Q: The target is the T9SS type A sorting domain-containing protein from an uncultured Chryseobacterium species.

Target sequence: MRRTILATNDVKADADNWVIYPNPSSAGEKLYIKTKNSRNLTVTVSDMSGRVIEKPSLSEEGNGTLRINHHLEKGVYMLQVSDGKESKSSKLIIK

Starting minibinder: SEEEELERVINIFLFHYPSIDDDEEYIDLEELEKALRSAEEILEREEVSEEKRRKVRELKRKLEELIERKRREEEN

Computed backbone of the complex, before any changes:
Amino acid sequence: MRRTILATNDVKADADNWVIYPNPSSAGEKLYIKTKNSRNLTVTVSDMSGRVIEKPSLSEEGNGTLRINHHLEKGVYMLQVSDGKESKSSKLIIK
Amino acid sequence: SEEEELERVINIFLFHYPSIDDDEEYIDLEELEKALRSAEEILEREEVSEEKRRKVRELKRKLEELIERKRREEEN
């Protein structure tokens, strides 16, 4: 069943909740988060030493997409995305 | 609190450990040295579980290896 395959698989477990792209991202390139449930999202960026570097603002772009307004330098970061109920971490590489 | 900060730092270290070799070209020497200092500080703190302590030691060894390798590369 076409509609059922996306709903009945409970594919939220195997599908993404939050997809961050592009990754790696070039300096100056816009960074986005794609989400099905975008309410009250916050992003926290930490470096490899464990220091919180930035909590960028998010701008709505439409169609389930938010822009992450960051000022990160080249490096490897952990982005923690939270909606107040769950939290997930994604690796971000700024090249 | 210091406990919450420590847990956050440990979680960030454990997040990076599995892929750190793949990400090496994007990590400069200064960033690696800061991470090593953080790992050393964690290992000196109380209240770190043996499981987490073991993982931080493994990451510390990997960081030392990457730092040594990167220093050799920058000397060329």

A: Every structure and binding effect described here is a computational prediction, not a measurement.

Q: In the first trial, how is predicted binding affected by the binder swap Ile27Glu?

A: Negatively, and by a lot. Ile27 sits in a binder loop and rests against the target's Met48 and Val76. With glutamate there, no reliable bound arrangement emerges, probably because a charged group is costly to bury against these nonpolar side chains. The starting design remains the running best.

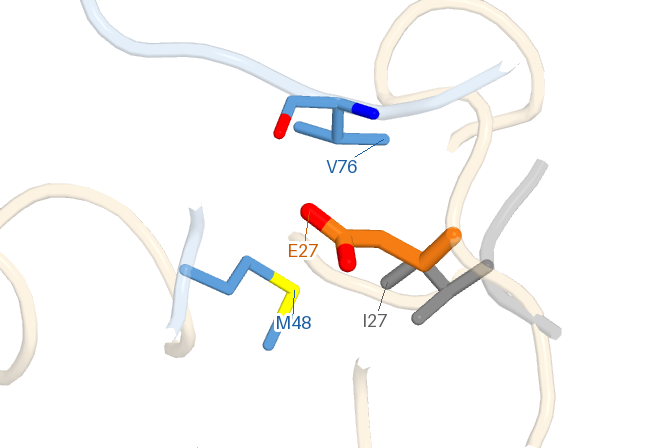
Ile27Glu overlaid on the earlier pose near Met48 and Val76, with the old side chain gray, the new one orange and target residues blue. Each close-up shows one of several predicted models, with close polar atoms joined by dashes; the text follows the consensus of the predictions, so the two can differ.

Q: How would Ala35Glu change the binder's engagement with the target?

A: It is predicted to weaken engagement. Ala35, in the binder's third helix, lies against the target's Met48, whereas the glutamate variant cannot be placed with confidence. A carboxylate seems a poor partner for methionine, so alanine stays.

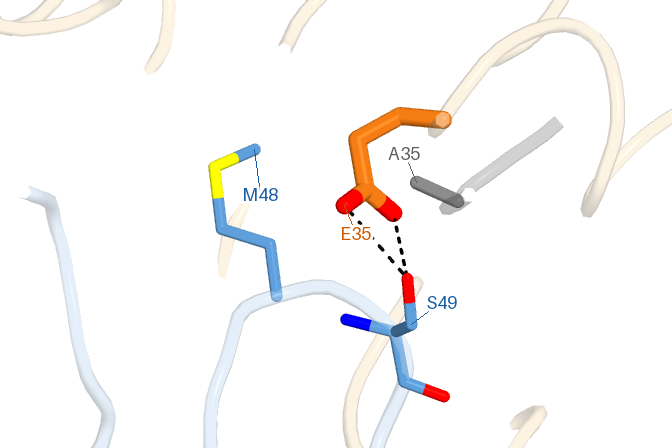
Ala35Glu beside the target's Met48 and Ser49.

Q: Is Ile12Thr a neutral change as far as binding goes?

A: No, it is predicted to be beneficial. In the binder's first helix, Ile12 contacts the target's Ser46, Gly50 and Met78, while Thr12 settles against Met48 and Gly50. The binder's Ala35 eases away from Met48. Threonine keeps isoleucine's branching near the backbone but is smaller and more polar, which may suit the space beside this target loop. This becomes the running best.

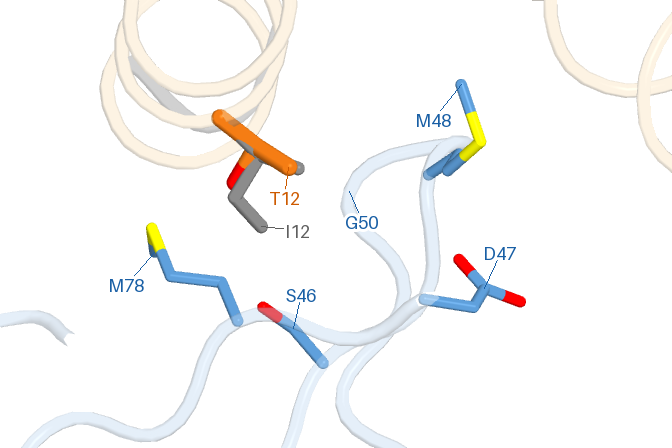
Ile12Thr, with the old binder overlaid on the new pose, among the target's Ser46, Asp47, Met48, Gly50 and Met78.

Q: Suppose Ser38Val were introduced into the binder. What would happen to its binding?

A: Probably little change at all. Ser38, in the third helix, forms a hydrogen bond with the backbone of the target's Ser49. Valine has no hydroxyl and only grazes that residue, so the bond appears dispensable. The running best keeps serine.

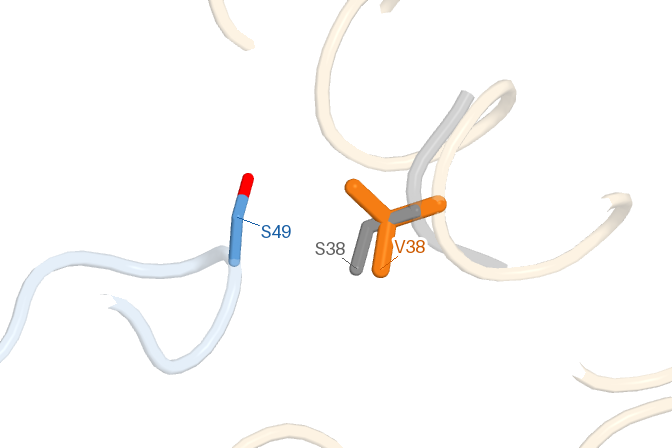
Ser38Val next to the target's Ser49.

Q: Is Ala35Met harmful or helpful to the complex with the target?

A: Very helpful, the predictions say. In the running best, Ala35 only brushes the target's Met48 and Ser49, but methionine reaches across to sit against Met48. A long, flexible, nonpolar side chain plausibly supplies the hydrophobic contact that glutamate cannot. The gain comes even though the binder loses Arg8's contact with the target's Val52 and Ser38's hydrogen bond. Met35 is carried forward alongside Thr12.

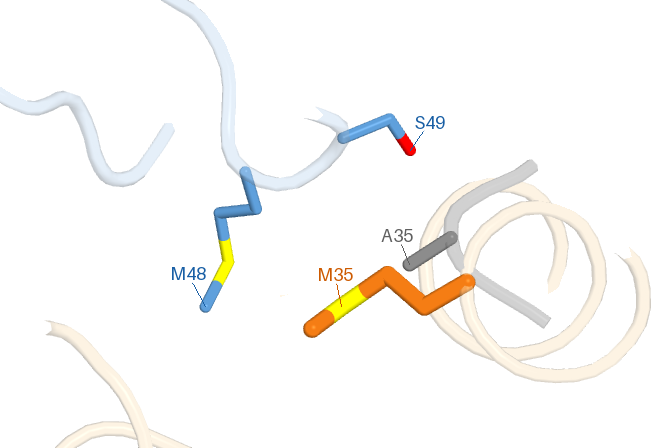
Ala35Met with the target's Met48 and Ser49.

Q: What is the expected binding outcome of Phe15Val?

A: Greatly diminished binding. From the first helix, Phe15 covers the target's strand residues Met78, Ser89, Ser90 and Lys91. Valine reaches the same residues, but the pose shifts, and among other rearrangements the binder's His16 leaves the target's Tyr77 and its Ile20 leaves Met48. A small side chain probably cannot cover this surface as a broad ring does. Phenylalanine stays.

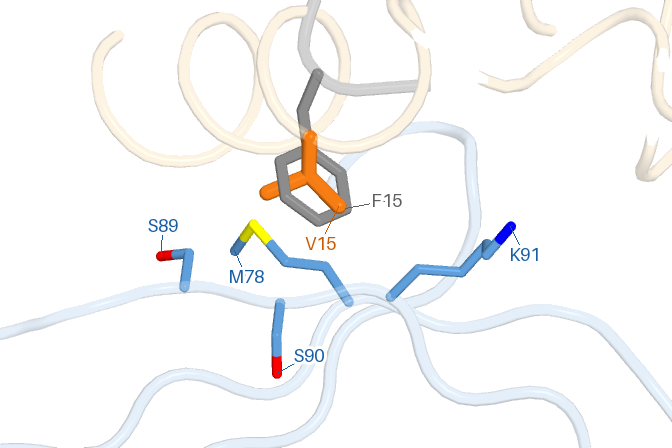
Phe15Val against the target's Met78, Ser89, Ser90 and Lys91.

Q: How does Asn76Gln affect predicted binding?

A: It doesn't, really. This is the binder's last residue, and neither amide side chain makes lasting contact with the target. The running best is unchanged.

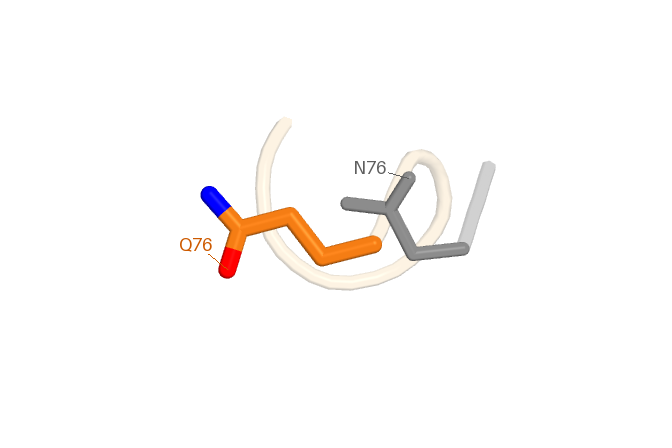
Asn76Gln, with no target residue near enough to draw.

Q: How would engagement with the target change with Ile27Phe?

A: It is expected to weaken sharply. Isoleucine's loop contacts with the target's Met48 and Val76 give way to a complex with no dependable pose. Phenylalanine is hydrophobic too, so that property alone is insufficient, and the ring may be too bulky. The swap is dropped.

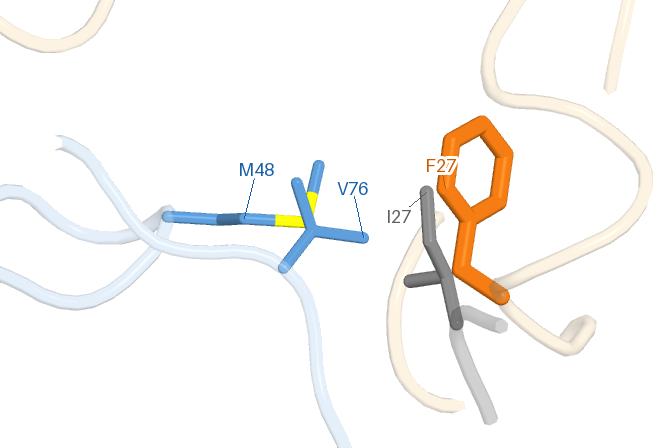
Ile27Phe near the target's Met48 and Val76.

Q: Is Tyr26Arg neutral for binding?

A: No, it is predicted to be highly detrimental. Tyr26, in the second helix, lies against the target's Ile93 and Lys95, and arginine retains only Ile93. The target's Val76 also trades the binder's Ile27 for its Asp23. An aromatic ring can rest along a lysine's hydrocarbon stem, whereas arginine's positive charge probably repels the tip. Tyrosine is kept.

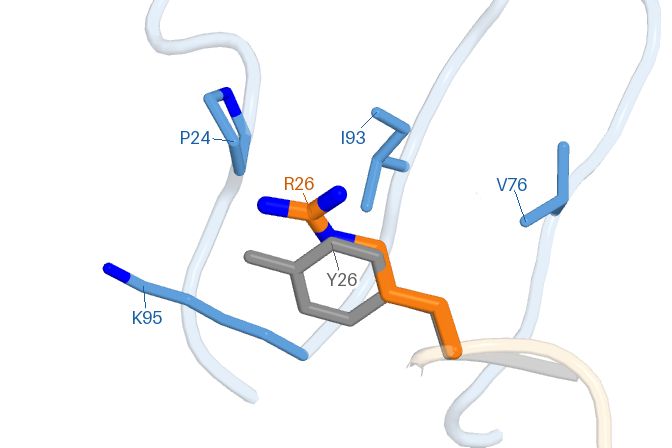
Tyr26Arg with the target's Pro24, Val76, Ile93 and Lys95.

Q: Suppose the binder carried Ile27Leu. What would happen to its binding?

A: It would probably weaken a great deal. Leucine still meets the target's Met48 and Val76, and the binder's Asp23 gains Val76, but its His16 loses Tyr77 and its Ile20 loses Met48. Leucine matches isoleucine in size but branches farther from the backbone, so this loop position seems to depend on exact shape. Ile27 stays.

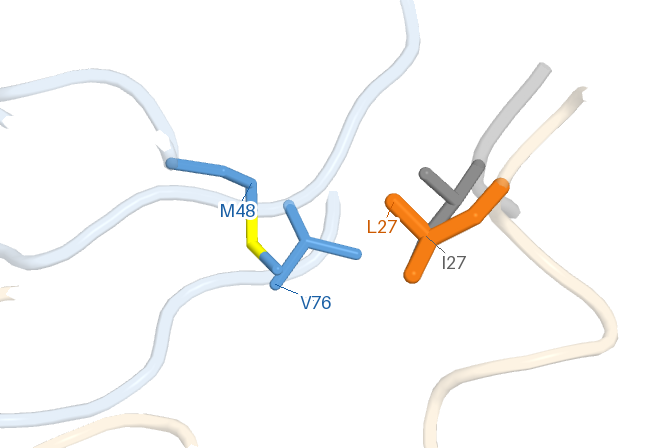
Ile27Leu against the target's Met48 and Val76.

Q: Does Phe15Leu harm or help the complex?

A: It does considerable harm in the predictions. Like phenylalanine, leucine touches the target's Met78, Ser89, Ser90 and Lys91. The binder's Arg8, Val9 and His16 pick up Val52, Gly50 and Lys91 respectively, yet His16 again loses Tyr77 and Ile20 loses Met48. Together with valine, this suggests that the flat ring matters to how the binder is seated. Phe15 is retained.

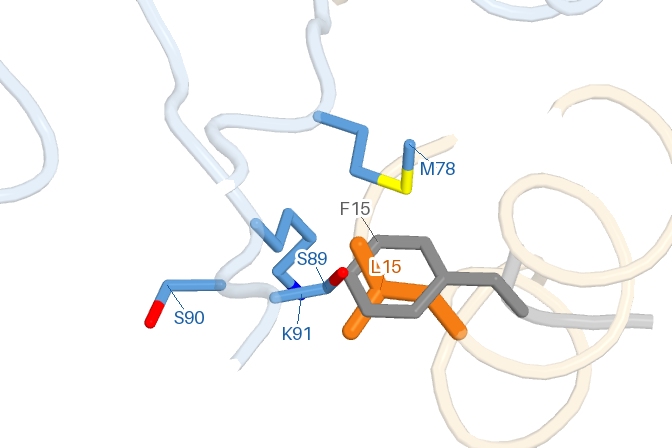
Phe15Leu over the target's Met78, Ser89, Ser90 and Lys91.

Q: What binding outcome is expected from Phe13Ser?

A: Probably much poorer binding. Phe13, in the first helix, only skims the target's Met48 and Ser49. Serine makes no persistent contact, and the binder's Ile20 comes off Met48. That is a large penalty for so light a touch, so nonpolar bulk here may also support the binder's own fold. The running best stands.

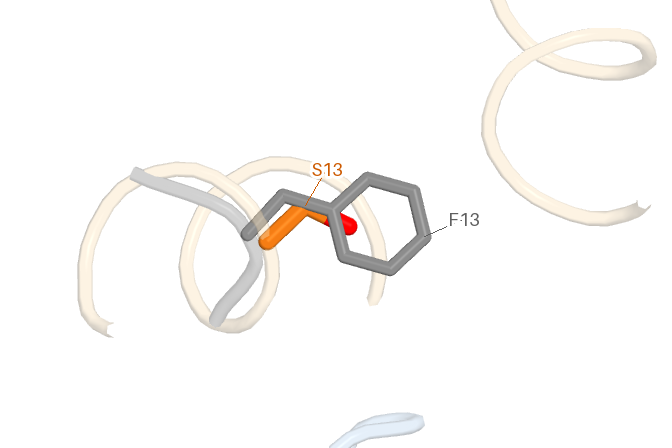
Phe13Ser, with the old binder overlaid on the new pose and no target residue close enough to show.

Q: How is binding affected by Thr12Leu?

A: The predicted effect is strongly negative. Thr12 nestles against the target's Met48 and Gly50, while leucine leaves the binder without a trustworthy placement. Since threonine also outperforms isoleucine, space beside this loop is probably tight, and leucine's forked end may fit especially badly. Threonine stays.

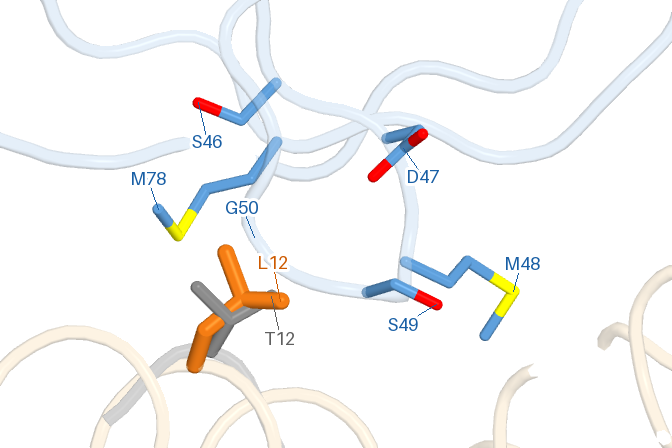
Thr12Leu overlaid on the earlier pose, near the target's Ser46, Asp47, Met48, Ser49, Gly50 and Met78.

Q: How would Tyr17Leu change the binder's engagement?

A: It strengthens predicted engagement. Neither residue at this first-helix position holds a contact with the target, and the neighbouring His16 actually loses the target's Tyr77. The contacts don't explain the gain, though leucine may suit the helix or the binder's interior better. Leu17 joins the running best.

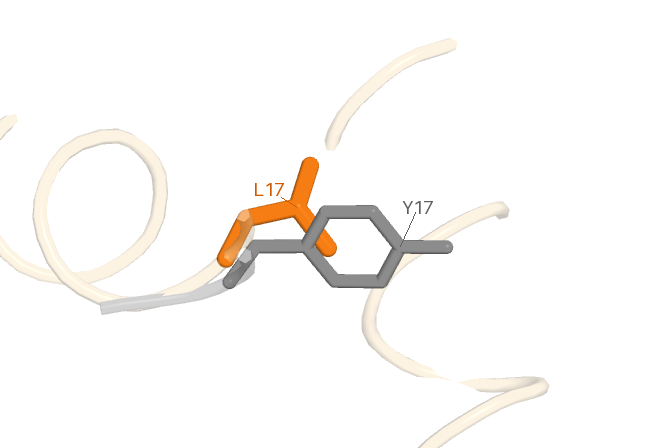
Tyr17Leu, with no target residue within drawing range.

Q: As far as binding goes, is His16Phe a neutral change?

A: No, it is computed to be detrimental. His16, in the first helix, now touches only the target's Met48. Phenylalanine keeps that and adds Val76, Tyr77, Met78 and Lys91, so broader contact need not mean a better fit. Histidine's smaller, polar ring may be easier to accommodate, and it stays.

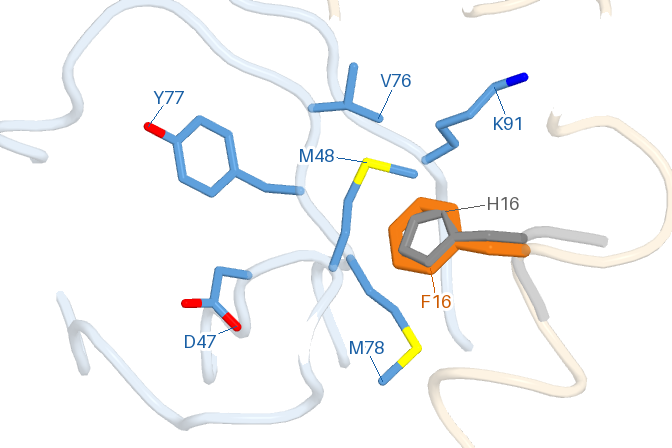
His16Phe among the target's Asp47, Met48, Val76, Tyr77, Met78 and Lys91.

Q: If Lys34Arg were introduced, what would happen to binding?

A: Probably very little. Lys34, in the third helix, lightly touches the target's Asp47 and Ser49, and arginine brushes only Ser49. The binder's Glu31 no longer sits near the similarly negative Asp47, but no clear benefit follows. Either positive residue seems acceptable at this edge, and lysine is kept.

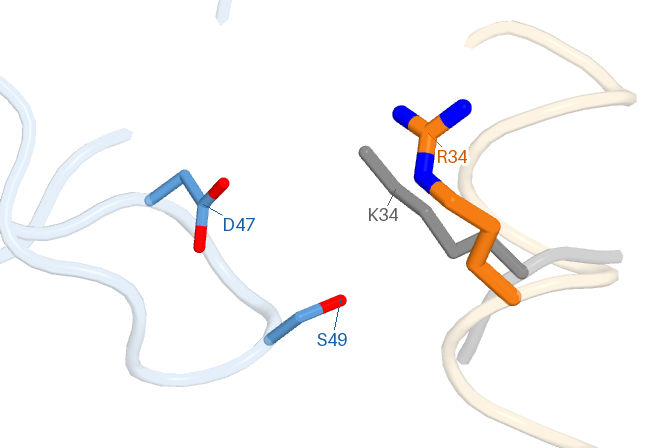
Lys34Arg near the target's Asp47 and Ser49.

Q: Is Phe13Leu harmful or helpful to the complex?

A: Neither; it is predicted to be roughly neutral. Phenylalanine skims the target's Met48 and Ser49, while leucine sits more firmly against Ser49. The binder's Glu31 and Ser38 gain hydrogen bonds to the target's backbone, its Arg8 loses one, and its Thr12 trades Met48 for Met78. Given the serine result, this position appears to need nonpolar bulk but not necessarily a ring. The running best keeps Phe13.

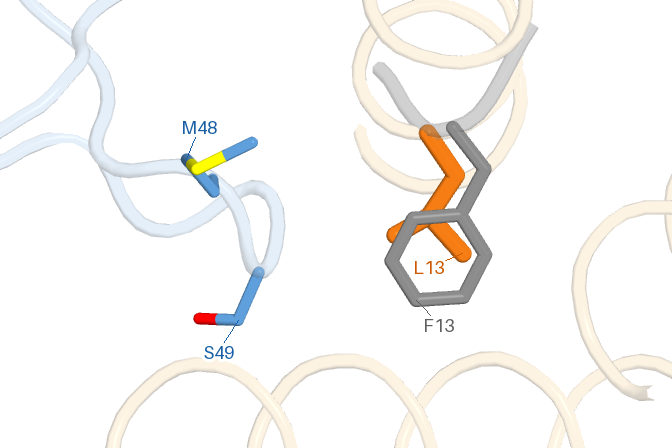
Phe13Leu beside the target's Met48 and Ser49.

Q: What is the expected binding outcome of Glu25Pro?

A: Probably unchanged binding. Neither side chain at this second-helix position engages the target. Proline restricts the backbone, and the binder's Ile20 loses its contact with the target's Met48, but with no evident overall cost. The swap is not carried forward.

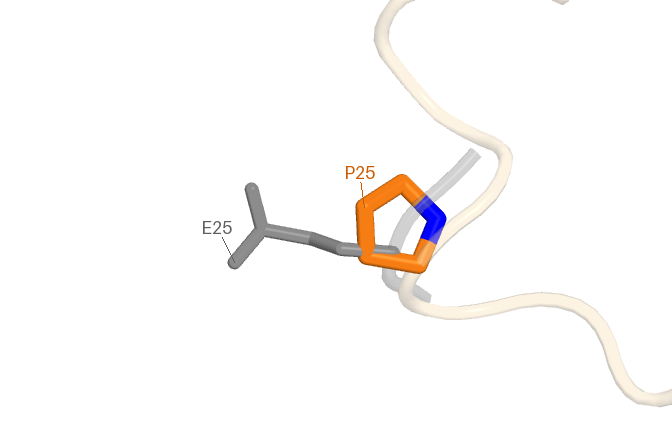
Glu25Pro, with no target residue near enough to appear.

Q: Which design is best overall?

A: The one combining Ile12Thr, Tyr17Leu and Ala35Met. Its interface is confidently modelled, and its predicted binding is far better than the starting design's.

Final sequence: SEEEELERVINTFLFHLPSIDDDEEYIDLEELEKMLRSAEEILEREEVSEEKRRKVRELKRKLEELIERKRREEEN

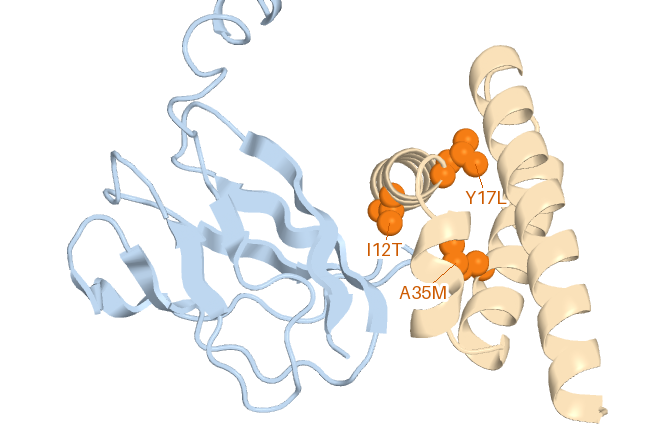
The whole final complex, with the target pale blue, the binder pale orange and the side chains that differ from the start as orange spheres.

Q: What does this target want from a binder?

A: The predictions favor surrounding the target's Met48 with well-fitted, uncharged side chains, here the binder's Thr12, His16, Ile20, Ile27 and Met35. They prefer compact threonine at 12, histidine over phenylalanine at 16, isoleucine specifically at 27 and a long nonpolar residue at 35.

They also favor the binder's aromatic rings at 15, over the target's Met78 and Ser89 to Lys91, and at 26, against Ile93 and Lys95. Binder position 13 does best with hydrophobic bulk, and 17 with leucine for reasons that remain unclear. The modelled polar links, untested by swaps, run from the binder's Ser19 and Asp23 to the target's Lys91, and from its Arg8 to the backbone of Gly50.

The predictions argue against negative charge at binder positions 27 and 35, arginine at 26, larger side chains at 12 and serine at 13. They also discourage treating hydrophobic residues as interchangeable at 15 and 27, where even leucine carries a large predicted cost.